Side-chain swaps in a minibinder for a bacterial STAS domain-containing protein

The target is a bacterial STAS domain-containing protein, with the sequence: MFEVEALVAKNRLVVRLWGDLTADEARRVGDAAVAAIDRLRPRFDLLSDLKGVTSLCSESTVQMRRIMEAAKARGFRRVVRVVGRSAEAALVFERTSREMGYDAYLAFSLEEAERLLDVGAP

The starting design is a 67-residue minibinder: HPLTEAERQQALYRRIKRRAVPLMDNPVTLSSSLAVFMAAHADLADGGDIDAVGRRFDAAIDEVERQ

Computed backbone of the complex, before any changes:
Amino acid sequence: MFEVEALVAKNRLVVRLWGDLTADEARRVGDAAVAAIDRLRPRFDLLSDLKGVTSLCSESTVQMRRIMEAAKARGFRRVVRVVGRSAEAALVFERTSREMGYDAYLAFSLEEAERLLDVGAP
Amino acid sequence: HPLTEAERQQALYRRIKRRAVPLMDNPVTLSSSLAVFMAAHADLADGGDIDAVGRRFDAAIDEVERQ
């Protein structure tokens, strides 16, 4: 299951994933997120809510790379990941972000993530 | 004023990532570094004391590096 939003007023991409993410869903997330980036301005923030994820597939990594390539081309400011107690989903994305050369901020709730992004926001 | 708790947590999490994740690329240290990472992550998720989590992580990851 997934939800992707471009919050144009806040210049923020919000990606929420939960449950078992299938390969087809991962591709749809990629398509929606890349399209949403076109609606945002340079130095946009990415809020990735993974707290509800129970399983991921290899296509999730492929689509994460695709999204982050588009984000780098547009110019992003900050990435925040919302995670639960289990590190499994978080670690998949942490390893990928290390390979791609950026760091993400950690949050354990959507509220905490929003506070981290609101600091220094225009 | 000193760093906020949020800022201290981010600094610790960055240190955890920088030390543990590269050790997962080595098959000799993969299992141990993964276990240490997962333990530190769970401690932070449970609201553990940042300094205590940091000390436990540093001690455990130092041991992994000696493998």

All structures and binding effects described here are computed, and only experiments could confirm them.

The first step changes the binder's glutamine 10 to tryptophan, tyrosine 13 to isoleucine, and alanines 42 and 45 to glutamine. The prediction is a large impairment. On the binder's first helix, Gln10 hydrogen-bonds to the backbone of target Leu106, a strand residue, and Tyr13 to target Glu94. Both alanines, on the second helix, lie against target Arg85. The variant cannot be placed reliably, so no single swap can be blamed. The starting design remains the template, the best design so far.

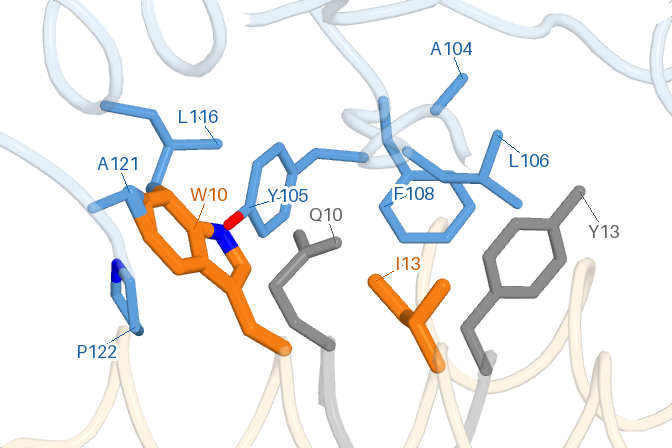
Glutamine 10 to tryptophan and tyrosine 13 to isoleucine near target Tyr105, Leu106 and Phe108, with old side chains gray, new ones orange and target residues blue. Only one of the repeated predictions is pictured each time, with dashes for its possible hydrogen bonds; some don't hold up in repeat predictions, and the text doesn't count them.

Changing glutamine 10 to glycine, phenylalanine 37 to valine and methionine 38 to tyrosine is predicted to make the design bind far worse. Glycine removes Gln10's hydrogen-bonding side chain, and valine shortens a residue that rests on target Ala87 and Leu91. Either could matter, but no dependable model of the complex emerges, and the template stays.

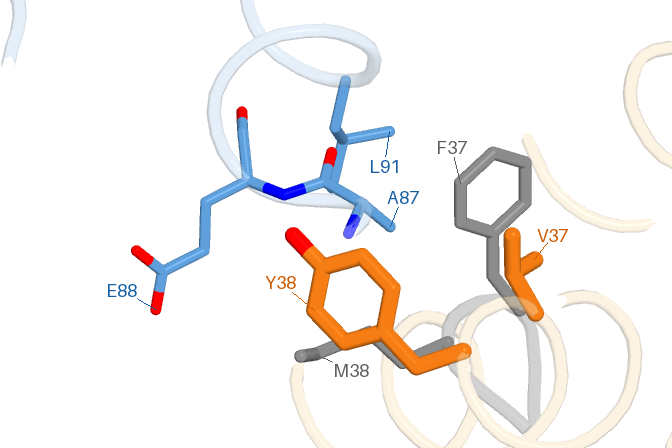
Methionine 38 to tyrosine and phenylalanine 37 to valine, laid onto the template's pose beside target Ala87, Glu88 and Leu91.

With glutamine 9 to lysine, tyrosine 13 to leucine and phenylalanine 37 to tyrosine, predicted binding goes up. Gln9 only grazed the target, whereas Lys9 lies along target Phe108 and pairs its positive charge with Glu112. Leu13 gives up the hydrogen bond to target Glu94 and sits on the nonpolar Leu106 and Phe108, while Tyr37 keeps the old ring's contacts. The three swaps share the credit and enter the template.

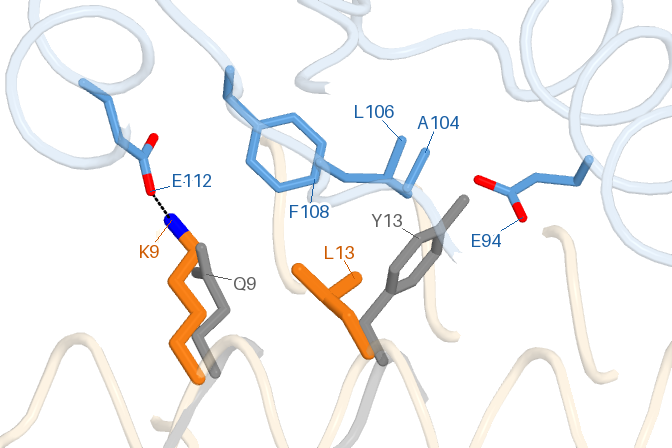
Tyrosine 13 to leucine and glutamine 9 to lysine, with target Glu94, Leu106, Phe108 and Glu112.

The computed effect of histidine 41 to leucine on binding is positive. On the second helix, His41 touched target Val83, Ala87 and Phe108 and hydrogen-bonded to the Gly84 backbone. Leu41 retains only the Phe108 contact, so a nonpolar side chain beside that ring may be worth more than the polar bond. The swap is kept.

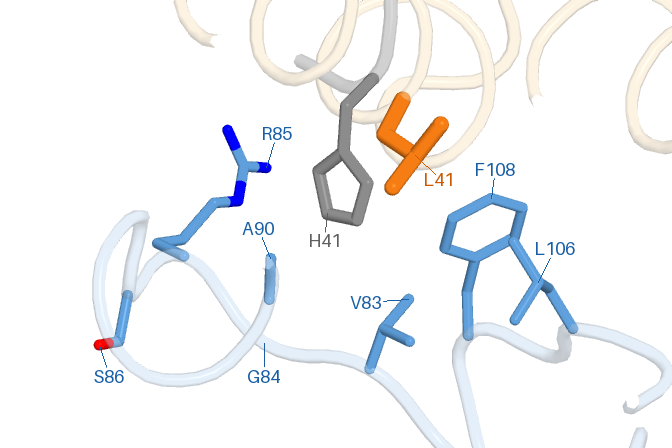
Histidine 41 to leucine among target Val83, Gly84 and Phe108.

After glutamine 10 to glycine, proline 22 to alanine and aspartate 46 to threonine, the modelled interface is far worse than the template's. The swaps remove side chains that meet the target's Leu106 backbone, Arg98 and Arg85, respectively, and glycine may also loosen the first helix. The variant has no trustworthy placement and is dropped.

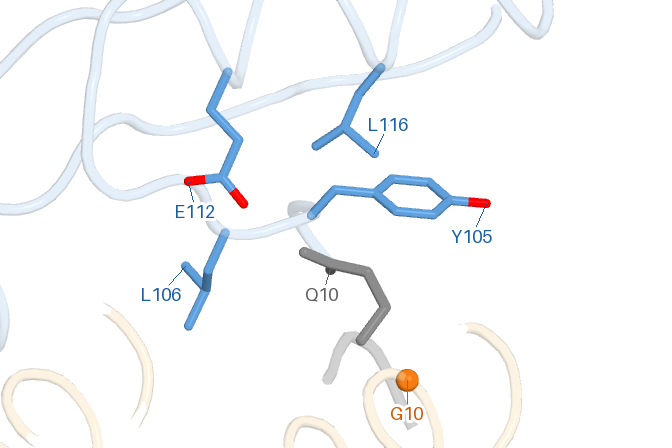
Glutamine 10 to glycine beside target Tyr105, Leu106 and Leu116.

Next come glutamine 10 to valine, lysine 17 to histidine and proline 22 to glutamine, for which a severe impairment is predicted. In the template, Lys17 forms a salt bridge with target Asp103 and a hydrogen bond to the Ala104 backbone. Histidine is shorter and mostly uncharged, and valine's side chain cannot hydrogen-bond as Gln10 does. Both anchors may be lost, although the model is too uncertain to show it.

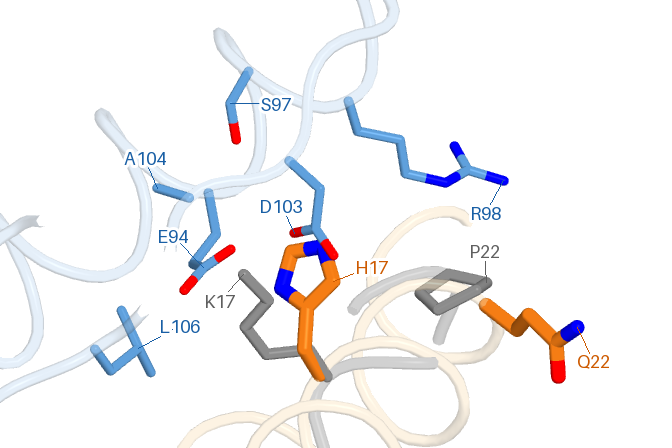
Lysine 17 to histidine and proline 22 to glutamine, laid onto the template's pose near target Arg98, Asp103 and Ala104.

Swapping leucine 13 to phenylalanine is expected to leave the design binding about as well as before. The ring covers the same target residues, Leu106 and Phe108, suggesting that this patch accepts either hydrophobic side chain. The template keeps Leu13.

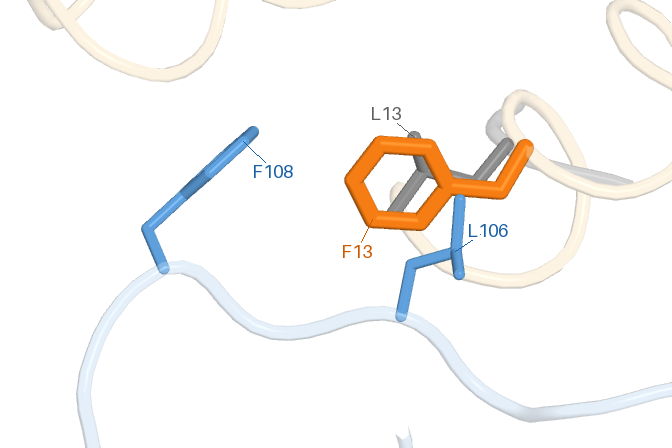
Leucine 13 to phenylalanine against target Leu106 and Phe108.

With lysine 17 to tyrosine, predicted binding falls steeply. The links to target Asp103 and Ala104 vanish, Tyr17 lies against Glu94, Arg95 and Arg98 on the target's helix, and the binder shifts. Because this swap is made alone, it is good evidence that lysine's reach and charged tip matter here.

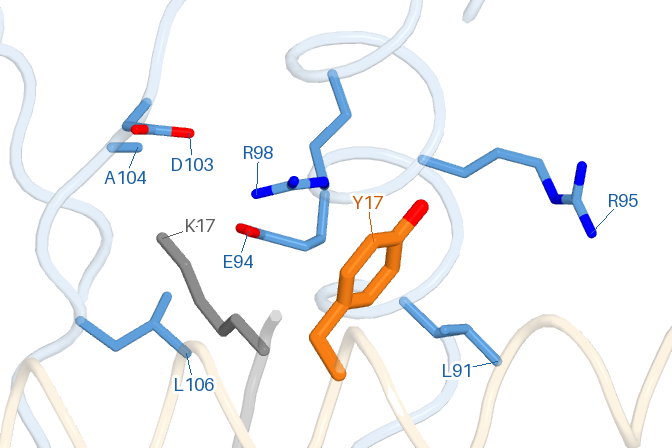
Lysine 17 to tyrosine, with target Glu94, Arg95, Arg98 and Asp103.

The predicted effect of aspartate 46 to glutamine is roughly neutral. Asp46 forms a salt bridge with Arg85 in a target loop, whereas Gln46 finds no lasting partner. That bridge apparently adds little, as is common for ion pairs exposed to water. The template is unchanged.

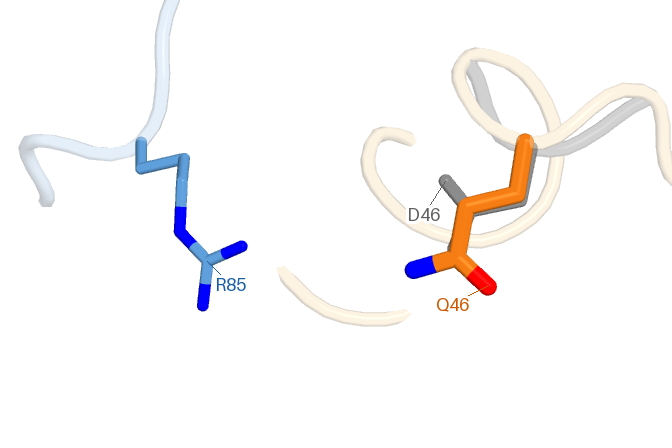
Aspartate 46 to glutamine near target Arg85.

Combining lysine 9 to asparagine, leucine 34 to phenylalanine and leucine 41 to phenylalanine gives a modelled interface much poorer than the template's. Asparagine has no charge to offer target Glu112, and the rings may crowd the places where Leu34 meets target Ala87 and Leu91 and Leu41 meets target Phe108. Without a reliable structure, these remain guesses.

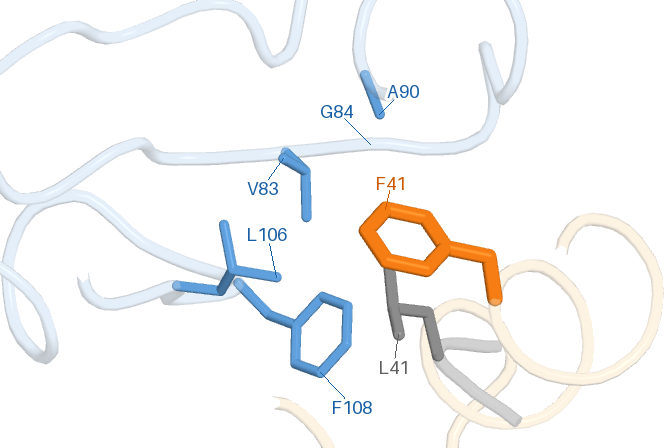
Leucine 41 to phenylalanine among target Val83, Leu106 and Phe108.

The next step takes methionine 24 to glutamine, leucine 34 to alanine, and both alanine 42 and aspartate 46 to leucine. A large impairment is predicted. Met24 and Leu34 cover target Leu91 from the binder's first and second helices, but the polar Gln24 and small Ala34 scarcely reach it. Neither new leucine gains a firm contact. Uncovering Leu91 is a plausible cause.

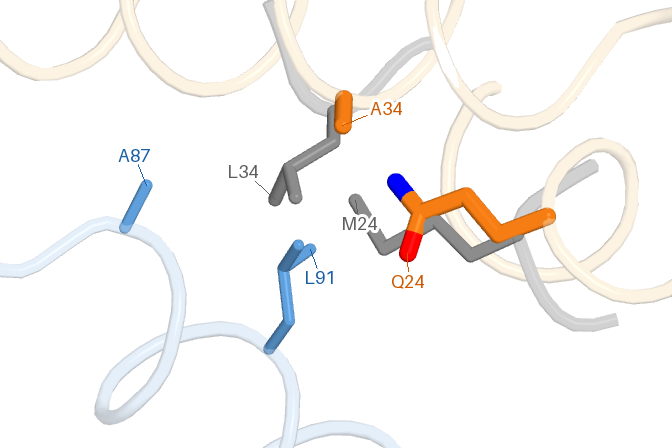
Methionine 24 to glutamine and leucine 34 to alanine beside target Ala87 and Leu91.

Changing leucine 13 to phenylalanine, lysine 17 to valine and alanine 45 to isoleucine is computed to make the design bind far worse. The binder moves and finds new nonpolar contacts, but loses its polar links to target Asp103, Ala104, Leu106 and Glu112. Since Phe13 alone was tolerated, suspicion falls on Val17, though Ile45 may contribute.

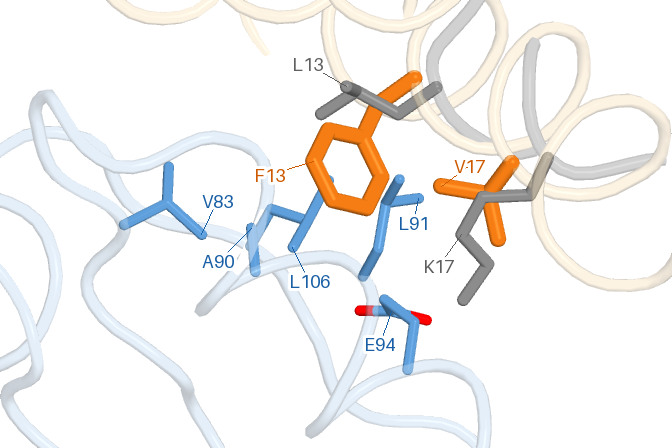
Leucine 13 to phenylalanine and lysine 17 to valine near target Leu91, Glu94 and Leu106, with the old binder laid onto the new pose.

With lysine 9 to histidine, predicted binding goes down. His9 still touches target Phe108 but makes no salt bridge with Glu112, and the binder's Gln10 slips off target Tyr105. Histidine appears to be a poor substitute for the long, flexible lysine, which stays.

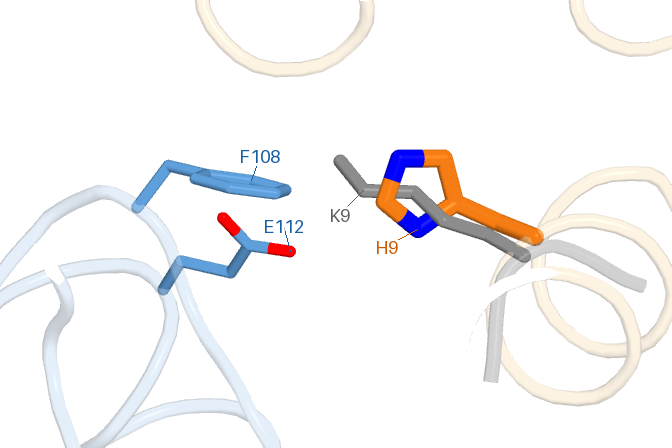
Lysine 9 to histidine beside target Phe108 and Glu112.

The modelled effect of methionine 24 to tyrosine is strongly negative. Tyr24 touches target Leu91, Val92 and Arg95, but the backbone hydrogen bond to Arg95 disappears, and the binder's Leu30 and Leu34 come away from target Leu91. The ring seems to win its contacts at its neighbours' expense.

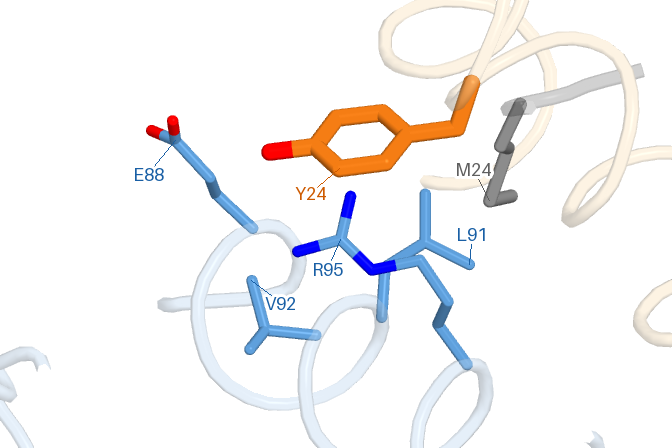
Methionine 24 to tyrosine with target Leu91, Val92 and Arg95.

After alanine 11 to arginine, methionine 24 to tryptophan, serine 31 to glycine and alanine 59 to arginine, the predicted interface is better than the template's. Trp24 spreads over Ala90, Leu91, Glu94 and Arg95 on the target's helix and, unlike tyrosine, preserves the backbone hydrogen bond. The other new residues make no persistent target contact. Tryptophan is thus the likeliest contributor, but it is not tested alone, and Gly31 might make room for it. All four swaps join the template.

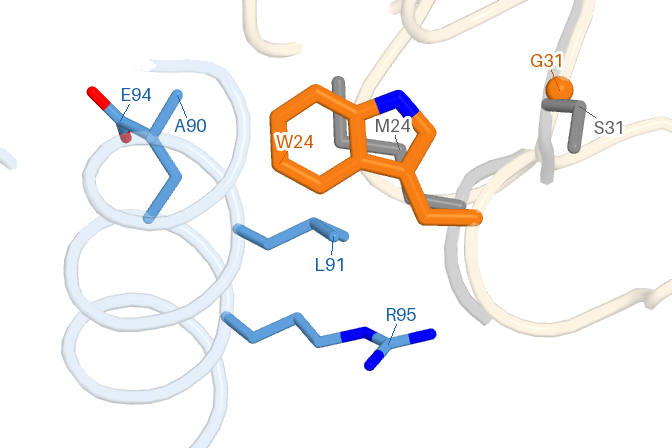
Methionine 24 to tryptophan and serine 31 to glycine, with target Ala90, Leu91, Glu94 and Arg95.

For lysine 9 to leucine, serine 32 to glutamate and aspartate 46 to serine, the prediction is little net change. The salt bridges to target Glu112 and Arg85 both go, and position 32 stays out of contact. Leu9 settles on target Phe108 and Lys17 gains a bridge to target Glu94, which may compensate. A charge at position 9 therefore looks dispensable in this setting, but the swaps are not adopted.

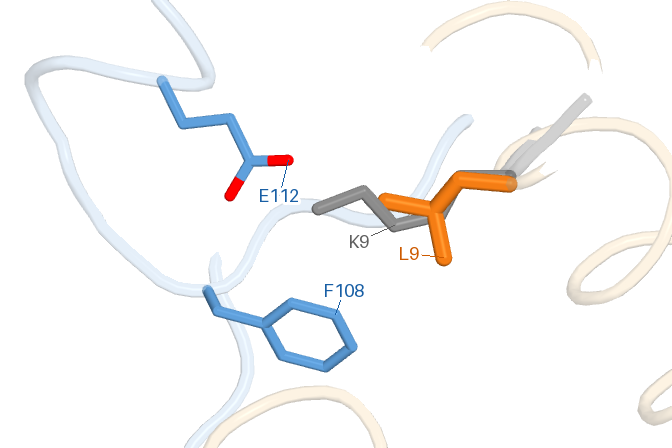
Lysine 9 to leucine near target Phe108 and Glu112.

Changing glutamine 10 to leucine, proline 22 to glutamine, leucine 34 to tyrosine and aspartate 46 to lysine is expected to make the design bind much more weakly. Leu10 still meets target Tyr105 and Leu116 but cannot bond to the Leu106 backbone. The binder shifts, drawing Leu13 off target Leu106 and Phe108. This fits a role for Gln10 in aligning the first helix, although the other swaps may share the blame.

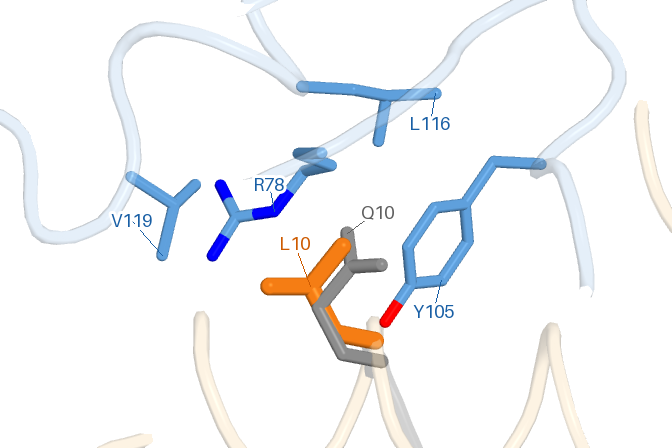
Glutamine 10 to leucine near target Tyr105, Leu116 and Val119, with the old binder laid onto the new pose.

With leucine 34 to phenylalanine, tyrosine 37 to phenylalanine and alanine 45 to methionine, computed binding drops. Phe34 covers more of the target's helix, and Met45 reaches the target loop from Val83 to Arg85. However, Phe37 lacks the hydroxyl that hydrogen-bonds to target Glu94 in the template, and Trp24 loses touch with target Ala90. The added bulk apparently does not repay these losses.

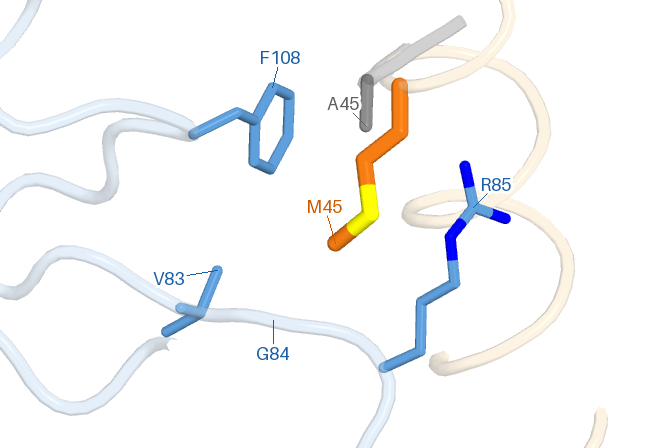
Alanine 45 to methionine beside target Val83, Gly84, Arg85 and Phe108.

The predicted effect of arginine 14 to proline, lysine 17 to leucine, leucine 41 to proline and leucine 44 to methionine is strongly negative. Leucine cannot replace Lys17's bonds to target Asp103 and Ala104, and two leucines that meet target Phe108 are altered. Prolines may also distort both contacting helices. No credible complex is available to separate these causes, and the template stands.

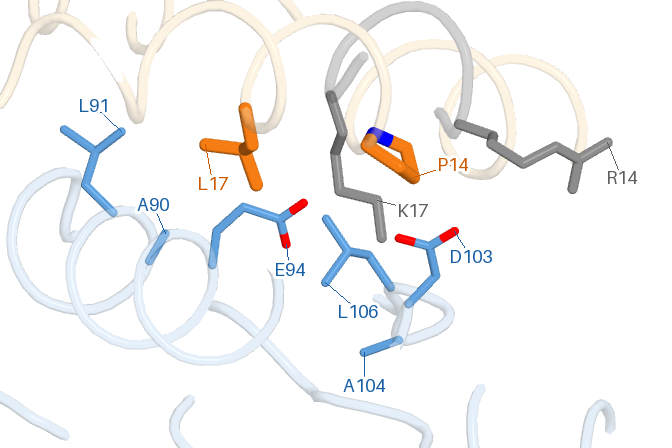
Lysine 17 to leucine and arginine 14 to proline, with target Glu94, Asp103, Ala104 and Leu106.

The best design overall, predicted to bind far better than the start, carries Lys9, Arg11, Leu13, Trp24, Gly31, Tyr37, Leu41 and Arg59: HPLTEAERKQRLLRRIKRRAVPLWDNPVTLGSSLAVYMAALADLADGGDIDAVGRRFDRAIDEVERQ

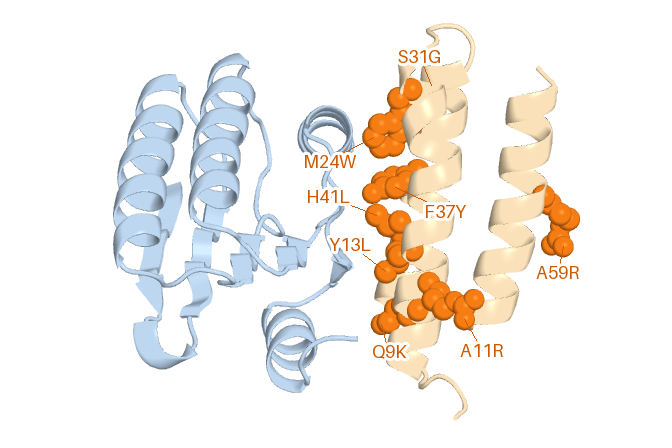
The final complex, with the target pale blue, the binder pale orange and side chains that differ from the start as orange spheres.

The predictions favor a binder whose first helix holds two polar anchors: glutamine at 10 for the target's Leu106 backbone, and lysine at 17 for its Asp103 and Ala104. Every variant lacking either fares far worse, though only position 17 is tested alone. They also favor nonpolar cover for the target's Leu106 and Phe108 patch, from leucine or phenylalanine at 13, leucines at 41 and 44, and alanine at 45. Against the target helix around Leu91 and Glu94, the preferred combination is tryptophan at 24, leucine at 34 and tyrosine at 37. Lysine suits position 9, with leucine a possible alternative, while the salt bridge at 46 appears optional.

The same predictions argue against histidine at 9 or 41, tyrosine at 24 and, less directly, uncovering target Leu91 or adding prolines to the contacting helices. Extra bulk is a poor trade when it displaces existing hydrogen bonds or neighbouring side chains.